Minibinder mutations against a MaoC-like domain-containing protein

The target was a MaoC-like domain-containing protein from Alphaproteobacteria.

Target sequence: MTRSDTPFGPVSGPDMADWCALLNDDNQIHLTREAAEAAGFGPRRVNPGPANLAYLMSAFMADDPDREITAVDARFVGNVLEDDNLVARTDGDEATLLRDGAPVVTATFTFGEPE

Starting binder sequence: SKKKLRKLRISLLFDEENEGLSKEERLKNFLKAIKEILIYFVFQLIKRLGLDKEEIKELLDELAEIMEEVEPEVREKYENGPDDNEITIEIEIN

Backbone model:
């Protein structure tokens, strides 16, 4: 089995507004440090959870961008904060997004054959 | 065109992060994750085919149409399902 680690970050607080616009997400913990602090995360904006999956898809498809994904199983188990540094770890058809060594997203991808 | 259909099976679980959220907020999490997966496919197509601005707009319009078709299915499965934290759906992609 071959493991690959791809670093990402630091996570941009200002870029979260672009993510929110794309995802149609108006939750203020992604947009202001005040809201994030009120929710218990400190003065660091919280990345939209679904956007965290994008790190794994980017890392995984870099190995073979022509593979057709036919299934995605994604488990969102933690949060990513502004200024975090992340590692996207791929191992076969499995991927894990790590924040300081702890998983925040785990995913398994199923592939079909390209035509 | 849209003559060939591909099926994409998506299974999502939000561990502990759905605690304290309203049912509508939980549903939004599932829809956002599905949209993120589809947006990635759109970006992949843009890059591989070298699409111009008009072609990109057409793909984004198709994404919006897909999401409009997906939302009631996801809402029904979530509202009728036994598990507040997990959903599985199958989407047809052109």
């Amino acid at each position: 089995m071959t493991r690959s680690d791809t670093p990402f970050g630091p996570v941009s607080g200002p870029d979260m507004a672009d993510w929110c616009a794309l995802l149609n997400d108006d939750n203020q913990i992604h947009l202001t440090r005040e809201a994030a602090e009120a929710a218990g995360f400190g003065p660091r904006r919280v990345n939209p959870g679904p956007a965290n999956l994008a790190y794994l898809m980017s890392a995984f498809m870099a190995d073979d961008p022509d593979r057709e994904i036919t299934a995605v199983d994604a488990r969102f188990v933690g949060n990513v904060l502004e200024d975090d540094n992340l590692v996207a770890r791929t191992d076969g058809d499995e991927a894990t997004l790590l924040r300081d060594g702890a998983p925040v997203v785990t995913a398994t991808f199923t592939f079909g054959e390209p035509e | 065109s849209k003559k060939k259909l591909r099926k994409l099976r998506i299974s999502l679980l939000f561990d502990e992060e759905n605690e304290g959220l309203s049912k509508e907020e939980r549903l939004k999490n599932f829809l956002k994750a599905i949209k993120e997966i589809l947006i990635y496919f759109v970006f992949q197509l843009i890059k591989r085919l070298g699409l111009d601005k008009e072609e990109i707009k057409e793909l984004l319009d198709e994404l919006a149409e897909i999401m409009e078709e997906v939302e009631p299915e996801v809402r029904e499965k979530y509202e009728n399902g036994p598990d507040d934290n997990e959903i599985t759906i199958e989407i047809e992609i052109n």

All structures and binding outcomes here were predicted by modeling, not measured.

Round 1. L8V was predicted to bind worse than the starting design, which remained the running best. Leu8, on the binder's first strand, had rested against target Ile69 and Thr70. The shorter valine may have filled that space less well, but the mutant could not be placed reliably on the target.

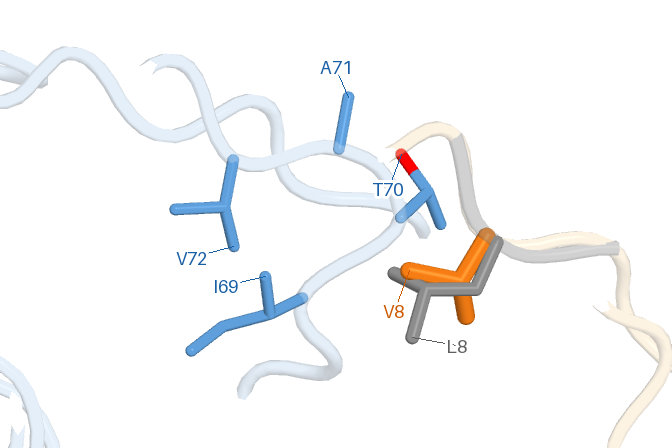
L8V beside target Ile69, Thr70, Ala71 and Val72, with the old side chain gray, the new one orange and target residues blue. Only one of the repeated predictions is pictured each time, with dashes for its possible hydrogen bonds; the text counts only contacts that most of the models share.

Round 2. L8H+S11G+E17F+R48I gave a large predicted loss and was discarded. Binder Ser11 had formed backbone hydrogen bonds with target Val72 and Ala74. Glycine could have loosened that strand, and histidine made position 8 more polar, but with four mutations and no dependable bound structure the cause stayed open.

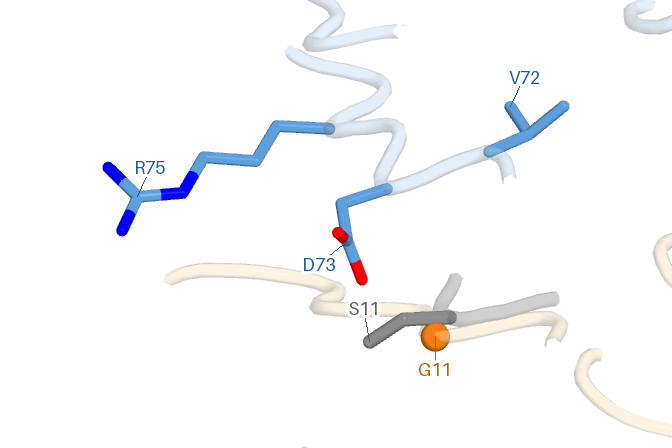
S11G near target Val72, Asp73 and Arg75.

Round 3. D15E+E17D+I39L+E86Q was computed to be favorable and became the running best. In a binder loop, Glu15 kept the contacts with target Phe76 and Val77 and added a salt bridge to target Arg75, previously the partner of binder Glu86. Glutamate's longer reach may have helped, though it was not tested alone. The other three new residues made no steady contact.

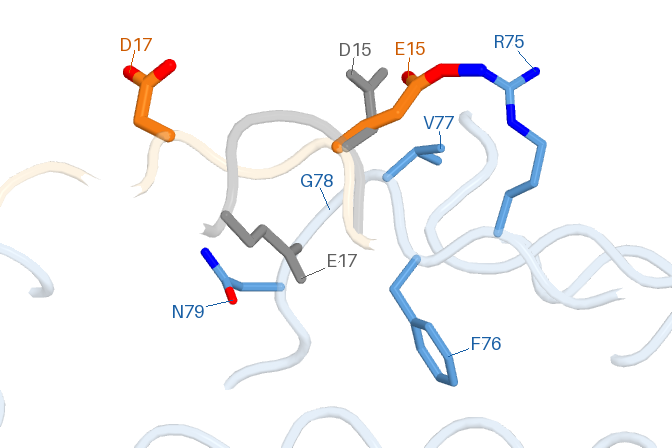
D15E and E17D along the target stretch from Arg75 to Asn79.

Round 4. I37D was predicted to bind far worse and was dropped. Ile37, on the binder's first helix, had nestled against target Leu53 and Val72. No reliable complex emerged for the mutant, plausibly because burying a carboxylate among nonpolar side chains is costly.

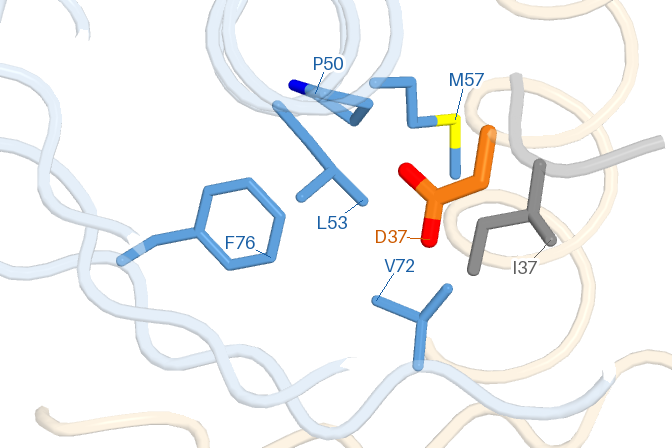
I37D among target Pro50, Leu53, Met57, Val72 and Phe76.

Round 5. L12I+R48L brought a predicted loss and was not kept. On the binder strand, Ile12 met target Phe76 more fully than leucine had, while on the helix Leu48 gave up a salt bridge to target Asp66. The missing charge pair may have outweighed the added packing.

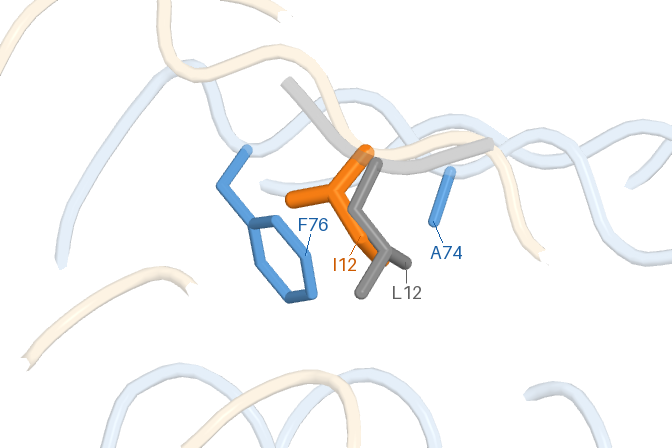
L12I next to target Ala74 and Phe76.

Round 6. With K32R, the design was predicted to bind better and became the running best. On the binder's first helix, Arg32 retained lysine's salt bridge to target Asp25 and contact with Pro50. It also lay against target Leu23 and hydrogen-bonded to the backbone of Leu23 and Asn24. The broad guanidinium group, with its extra donors, probably suited this cluster of oxygens.

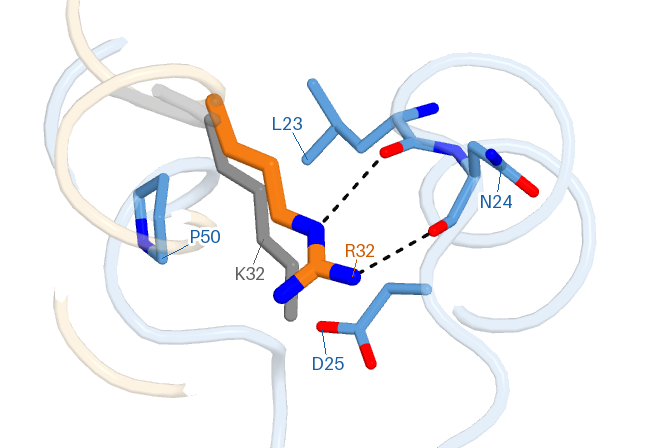
K32R with target Leu23, Asn24, Asp25 and Pro50.

Round 7. R9V+L13Y+E15T+R32Y was computed to be unfavorable and was set aside. Backbone pairing survived at binder positions 9, 13 and 15, but Val9 lost touch with target Ala71, and Thr15 lacked the salt bridge to target Arg75. Binder Tyr32 gave up arginine's hydrogen bonds and its bridge to target Asp25. These polar losses were likely contributors, though none was isolated.

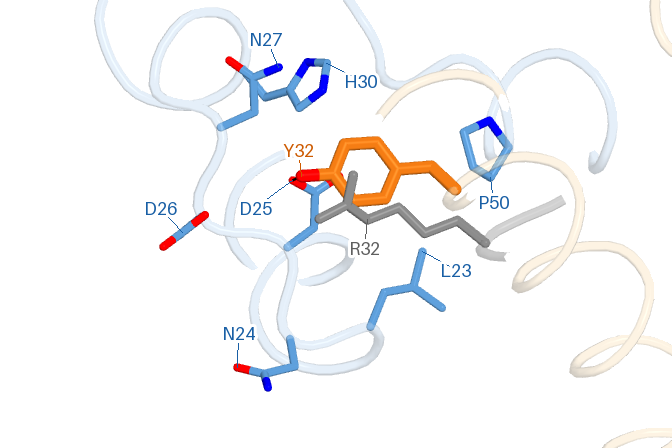
R32Y near target Leu23, Asn24, Asp25 and Pro50.

Round 8. E36R produced a predicted loss, so Glu36 stayed on the binder helix. Arginine still touched target Trp19 and Ala54 but no longer Met57, and binder Tyr40 lost its hydrogen bond to the backbone of target Arg67. A longer, positive side chain may have fitted this largely nonpolar patch poorly.

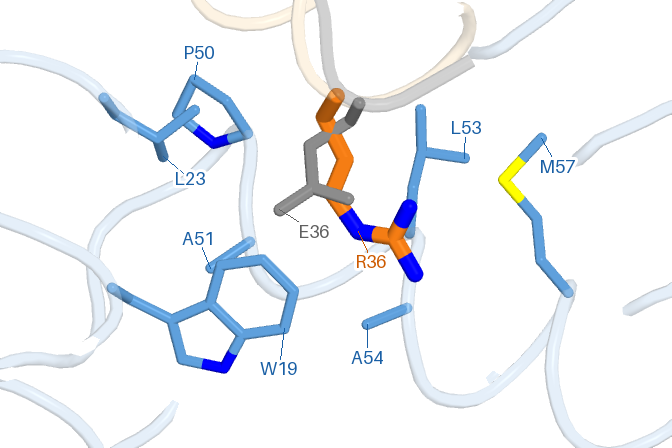
E36R amid target residues including Trp19, Ala54 and Met57.

Round 9. L13T left predicted binding about the same, and the running best stood. Both residues paired with the backbone of target Ala74 and Phe76 and leaned on Arg75. This binder strand position seemed to work mainly through its backbone.

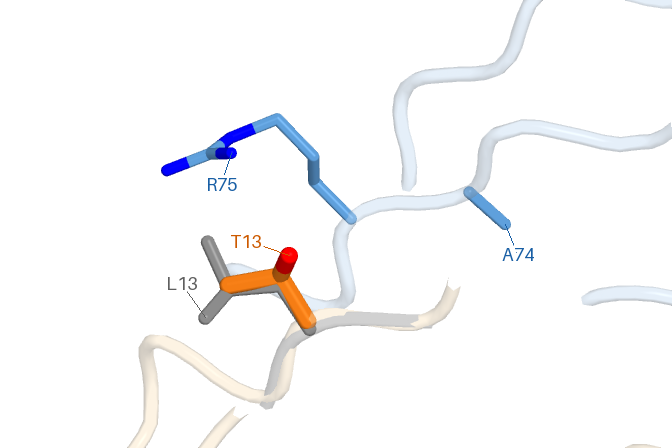
L13T alongside target Ala74 and Arg75.

Round 10. R48E was predicted to bind worse and was rejected. Binder Arg48 had only grazed target Asp66 in this comparison, but glutamate put a like charge close to it, suggesting repulsion. Binder Tyr40 and Phe43 also lost contacts, and new ones from binder Glu16 and Glu36 apparently did not compensate.

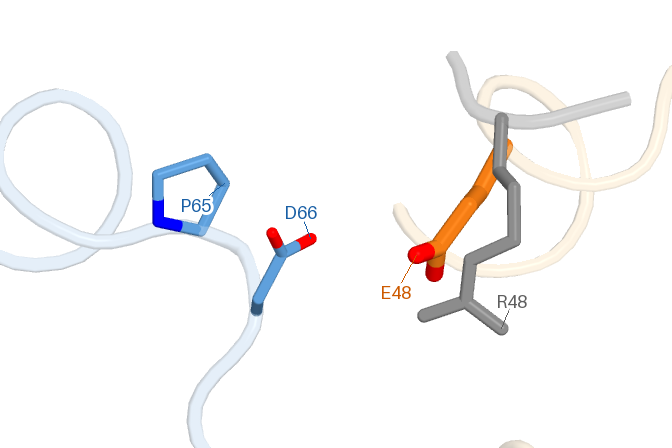
R48E opposite target Pro65 and Asp66.

Round 11. Y40I was computed to be unfavorable, and tyrosine was retained. From the binder helix, Tyr40 had spanned target Met57, Met61 and Ile69 and hydrogen-bonded to the Arg67 backbone. Isoleucine reached only Met57. The site appeared to suit a long aromatic side chain with a polar tip.

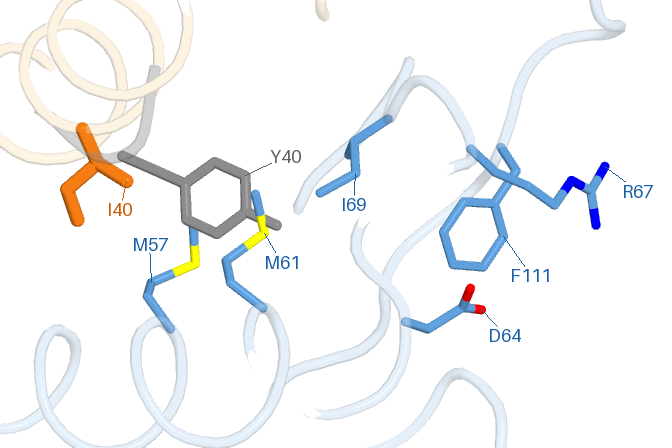
Y40I with target residues including Met57, Met61, Arg67 and Ile69.

Round 12. R9K+A64E yielded a predicted gain and was carried forward as the running best. Binder Lys9, like arginine, paired with the backbone of target Thr70 and Val72 and touched Ala71. Position 64, on the binder's second helix, had no lasting target contact before or after. The contacts did not explain the gain.

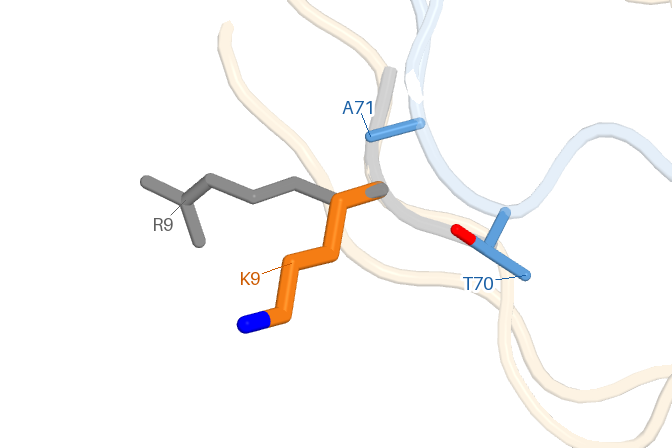
R9K beside target Thr70 and Ala71.

Round 13. For K7R+L8F+S11H+R48Q the outcome was a predicted loss, and none was kept. Binder His11 added a hydrogen bond to target Asp73, while binder Phe8 held target Ile69 but lost Thr70. Position 7 stayed peripheral. Binder Gln48 traded the salt bridge for hydrogen bonds to target Pro65 and Asp66, possibly a poor exchange, although the mutations were not separated.

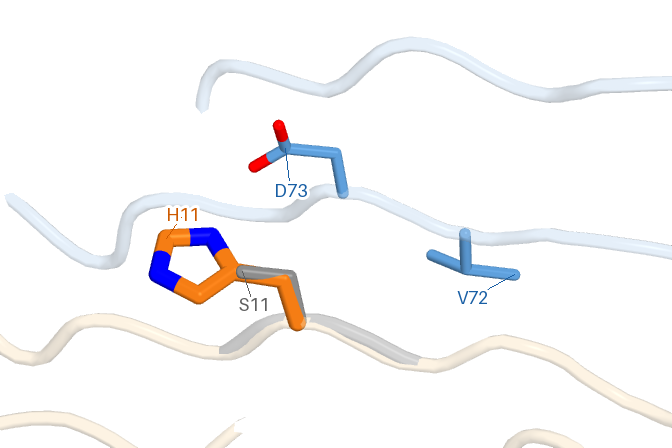
S11H next to target Val72 and Asp73.

Round 14. K3A+L8F+L13V+E36M was computed to be roughly neutral and was not adopted. Binder Met36 extended the packing from target Trp19 and Ala54 to Leu23, Pro50 and Ala51. Binder Phe8 again missed target Thr70, while contacts at binder positions 3 and 13 were unchanged. Gains and losses may have canceled, or each may have been small.

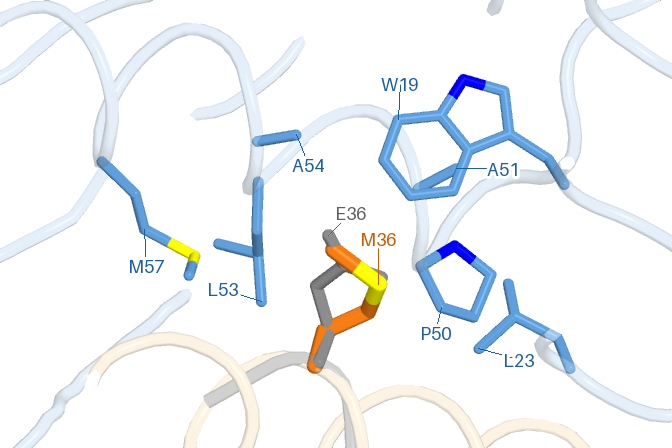
E36M among target Trp19, Leu23, Pro50, Ala51 and Ala54.

Round 15. A33I+R48L was predicted to bind worse, leaving the running best in place. On the binder helix, Ile33 reached target Phe76 as well as Pro50, but neighboring binder Arg32 came off Pro50, perhaps through crowding. Binder Leu48 again forfeited the salt bridge to target Asp66, so either mutation could have been responsible.

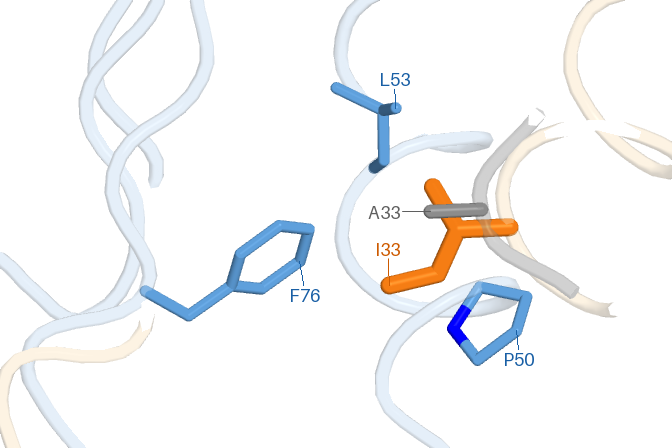
A33I facing target Pro50, Leu53 and Phe76.

Round 16. L5R+F14I+Y40H+F43L was computed to be strongly unfavorable and was discarded. Binder Ile14 lost contact with target Pro50, binder His40 with target Ile69 and Arg67, and binder Leu43 with target Met61. Position 5 remained off the interface. Shrinking three aromatic side chains at once probably thinned the packing, though their shares were unknown.

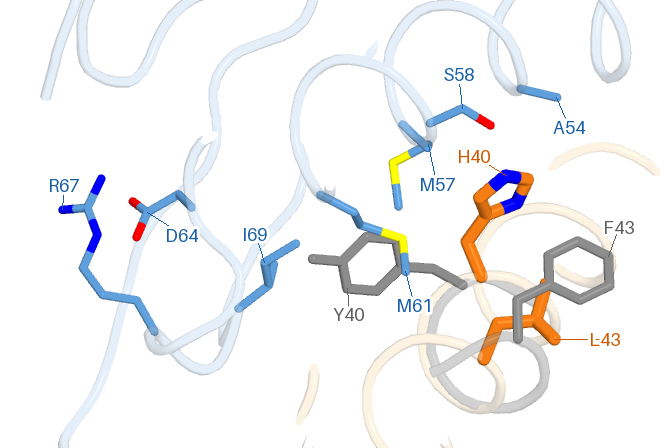
Y40H and F43L near target Met57, Met61, Arg67 and Ile69.

Round 17. K2P+E16G+R32H+I37A led to a large predicted loss and was dropped. Binder His32 lacked the salt bridge to target Asp25 and the hydrogen bond to Asn24. Binder Ala37 fell short of target Leu53 and Val72, likely leaving a gap. These seemed likelier causes than the binder loop mutations at positions 2 and 16, which had little contact to lose.

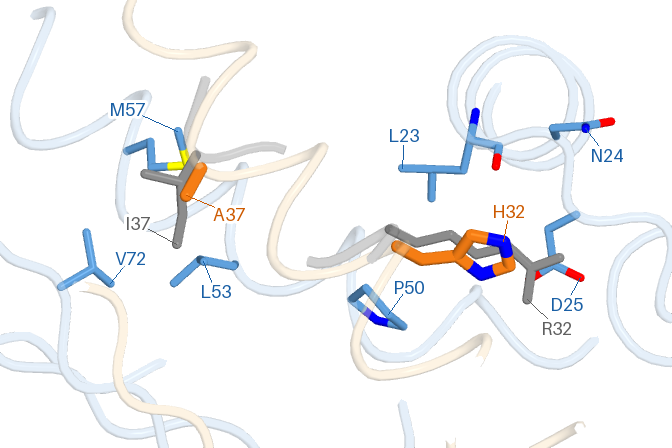
R32H and I37A with target residues including Asn24, Asp25, Leu53 and Val72.

Round 18. K9E+S11F+E15K+E16D made no clear difference to predicted binding, and the running best was unchanged. Backbone pairing persisted, binder Phe11 added contact with target Arg75, and binder position 16 still only brushed the target. The tolerance of two charge reversals suggested that this edge relied largely on its backbone, though offsetting effects were possible.

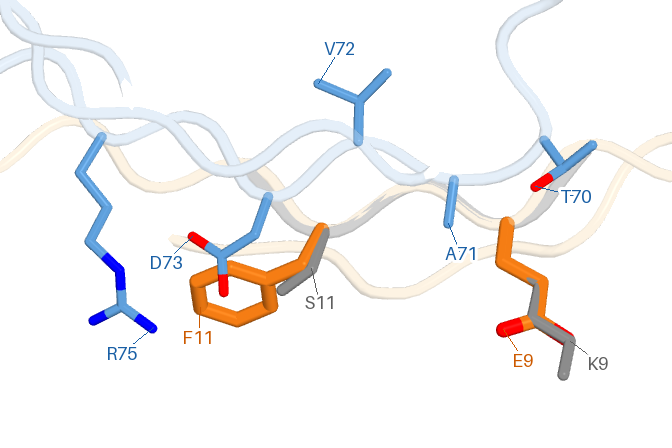
S11F and K9E along target Thr70, Ala71, Val72, Asp73 and Arg75.

The overall best was the design from round 12, carrying R9K+D15E+E17D+K32R+I39L+A64E+E86Q. It was predicted to bind far better than the start, and its interface was modeled with confidence.

Final binder sequence: SKKKLRKLKISLLFEEDNEGLSKEERLKNFLRAIKEILLYFVFQLIKRLGLDKEEIKELLDELEEIMEEVEPEVREKYENGPDDNQITIEIEIN

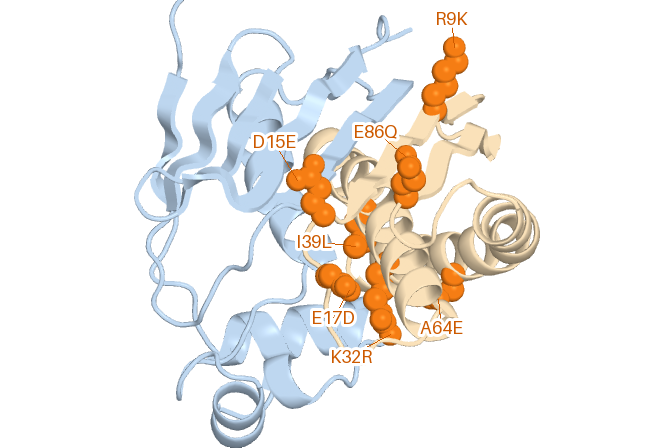
The whole final complex, with the target pale blue, the binder pale orange and side chains that differ from the start as orange spheres.

The predictions favored a binder that paired one strand with the target's Thr70 to Phe76 segment and laid a helix over the neighboring surface. Binder positions 9, 11, 13 and 15 supplied the backbone hydrogen bonds and accepted varied side chains, while Leu8 and Phe14 added nonpolar packing.

On the helix, they favored a hydrophobic middle flanked by arginines. Binder Ile37 covered target Leu53 and Val72, and binder Tyr40 spanned target Met57, Met61 and Ile69, with binder Phe43 alongside. Binder Arg32 engaged target Asp25 and the nearby backbone, and binder Arg48 faced target Asp66. Every design that replaced Arg48 was predicted to bind worse, although only glutamate was tried alone.

Single mutations argued against a negative charge at binder position 37 or 48, arginine at 36, and smaller branched side chains at 8 or 40. Combined mutations warned, less directly, against glycine in the pairing strand, replacing Arg32, and shrinking Ile37 or the binder's interface aromatics.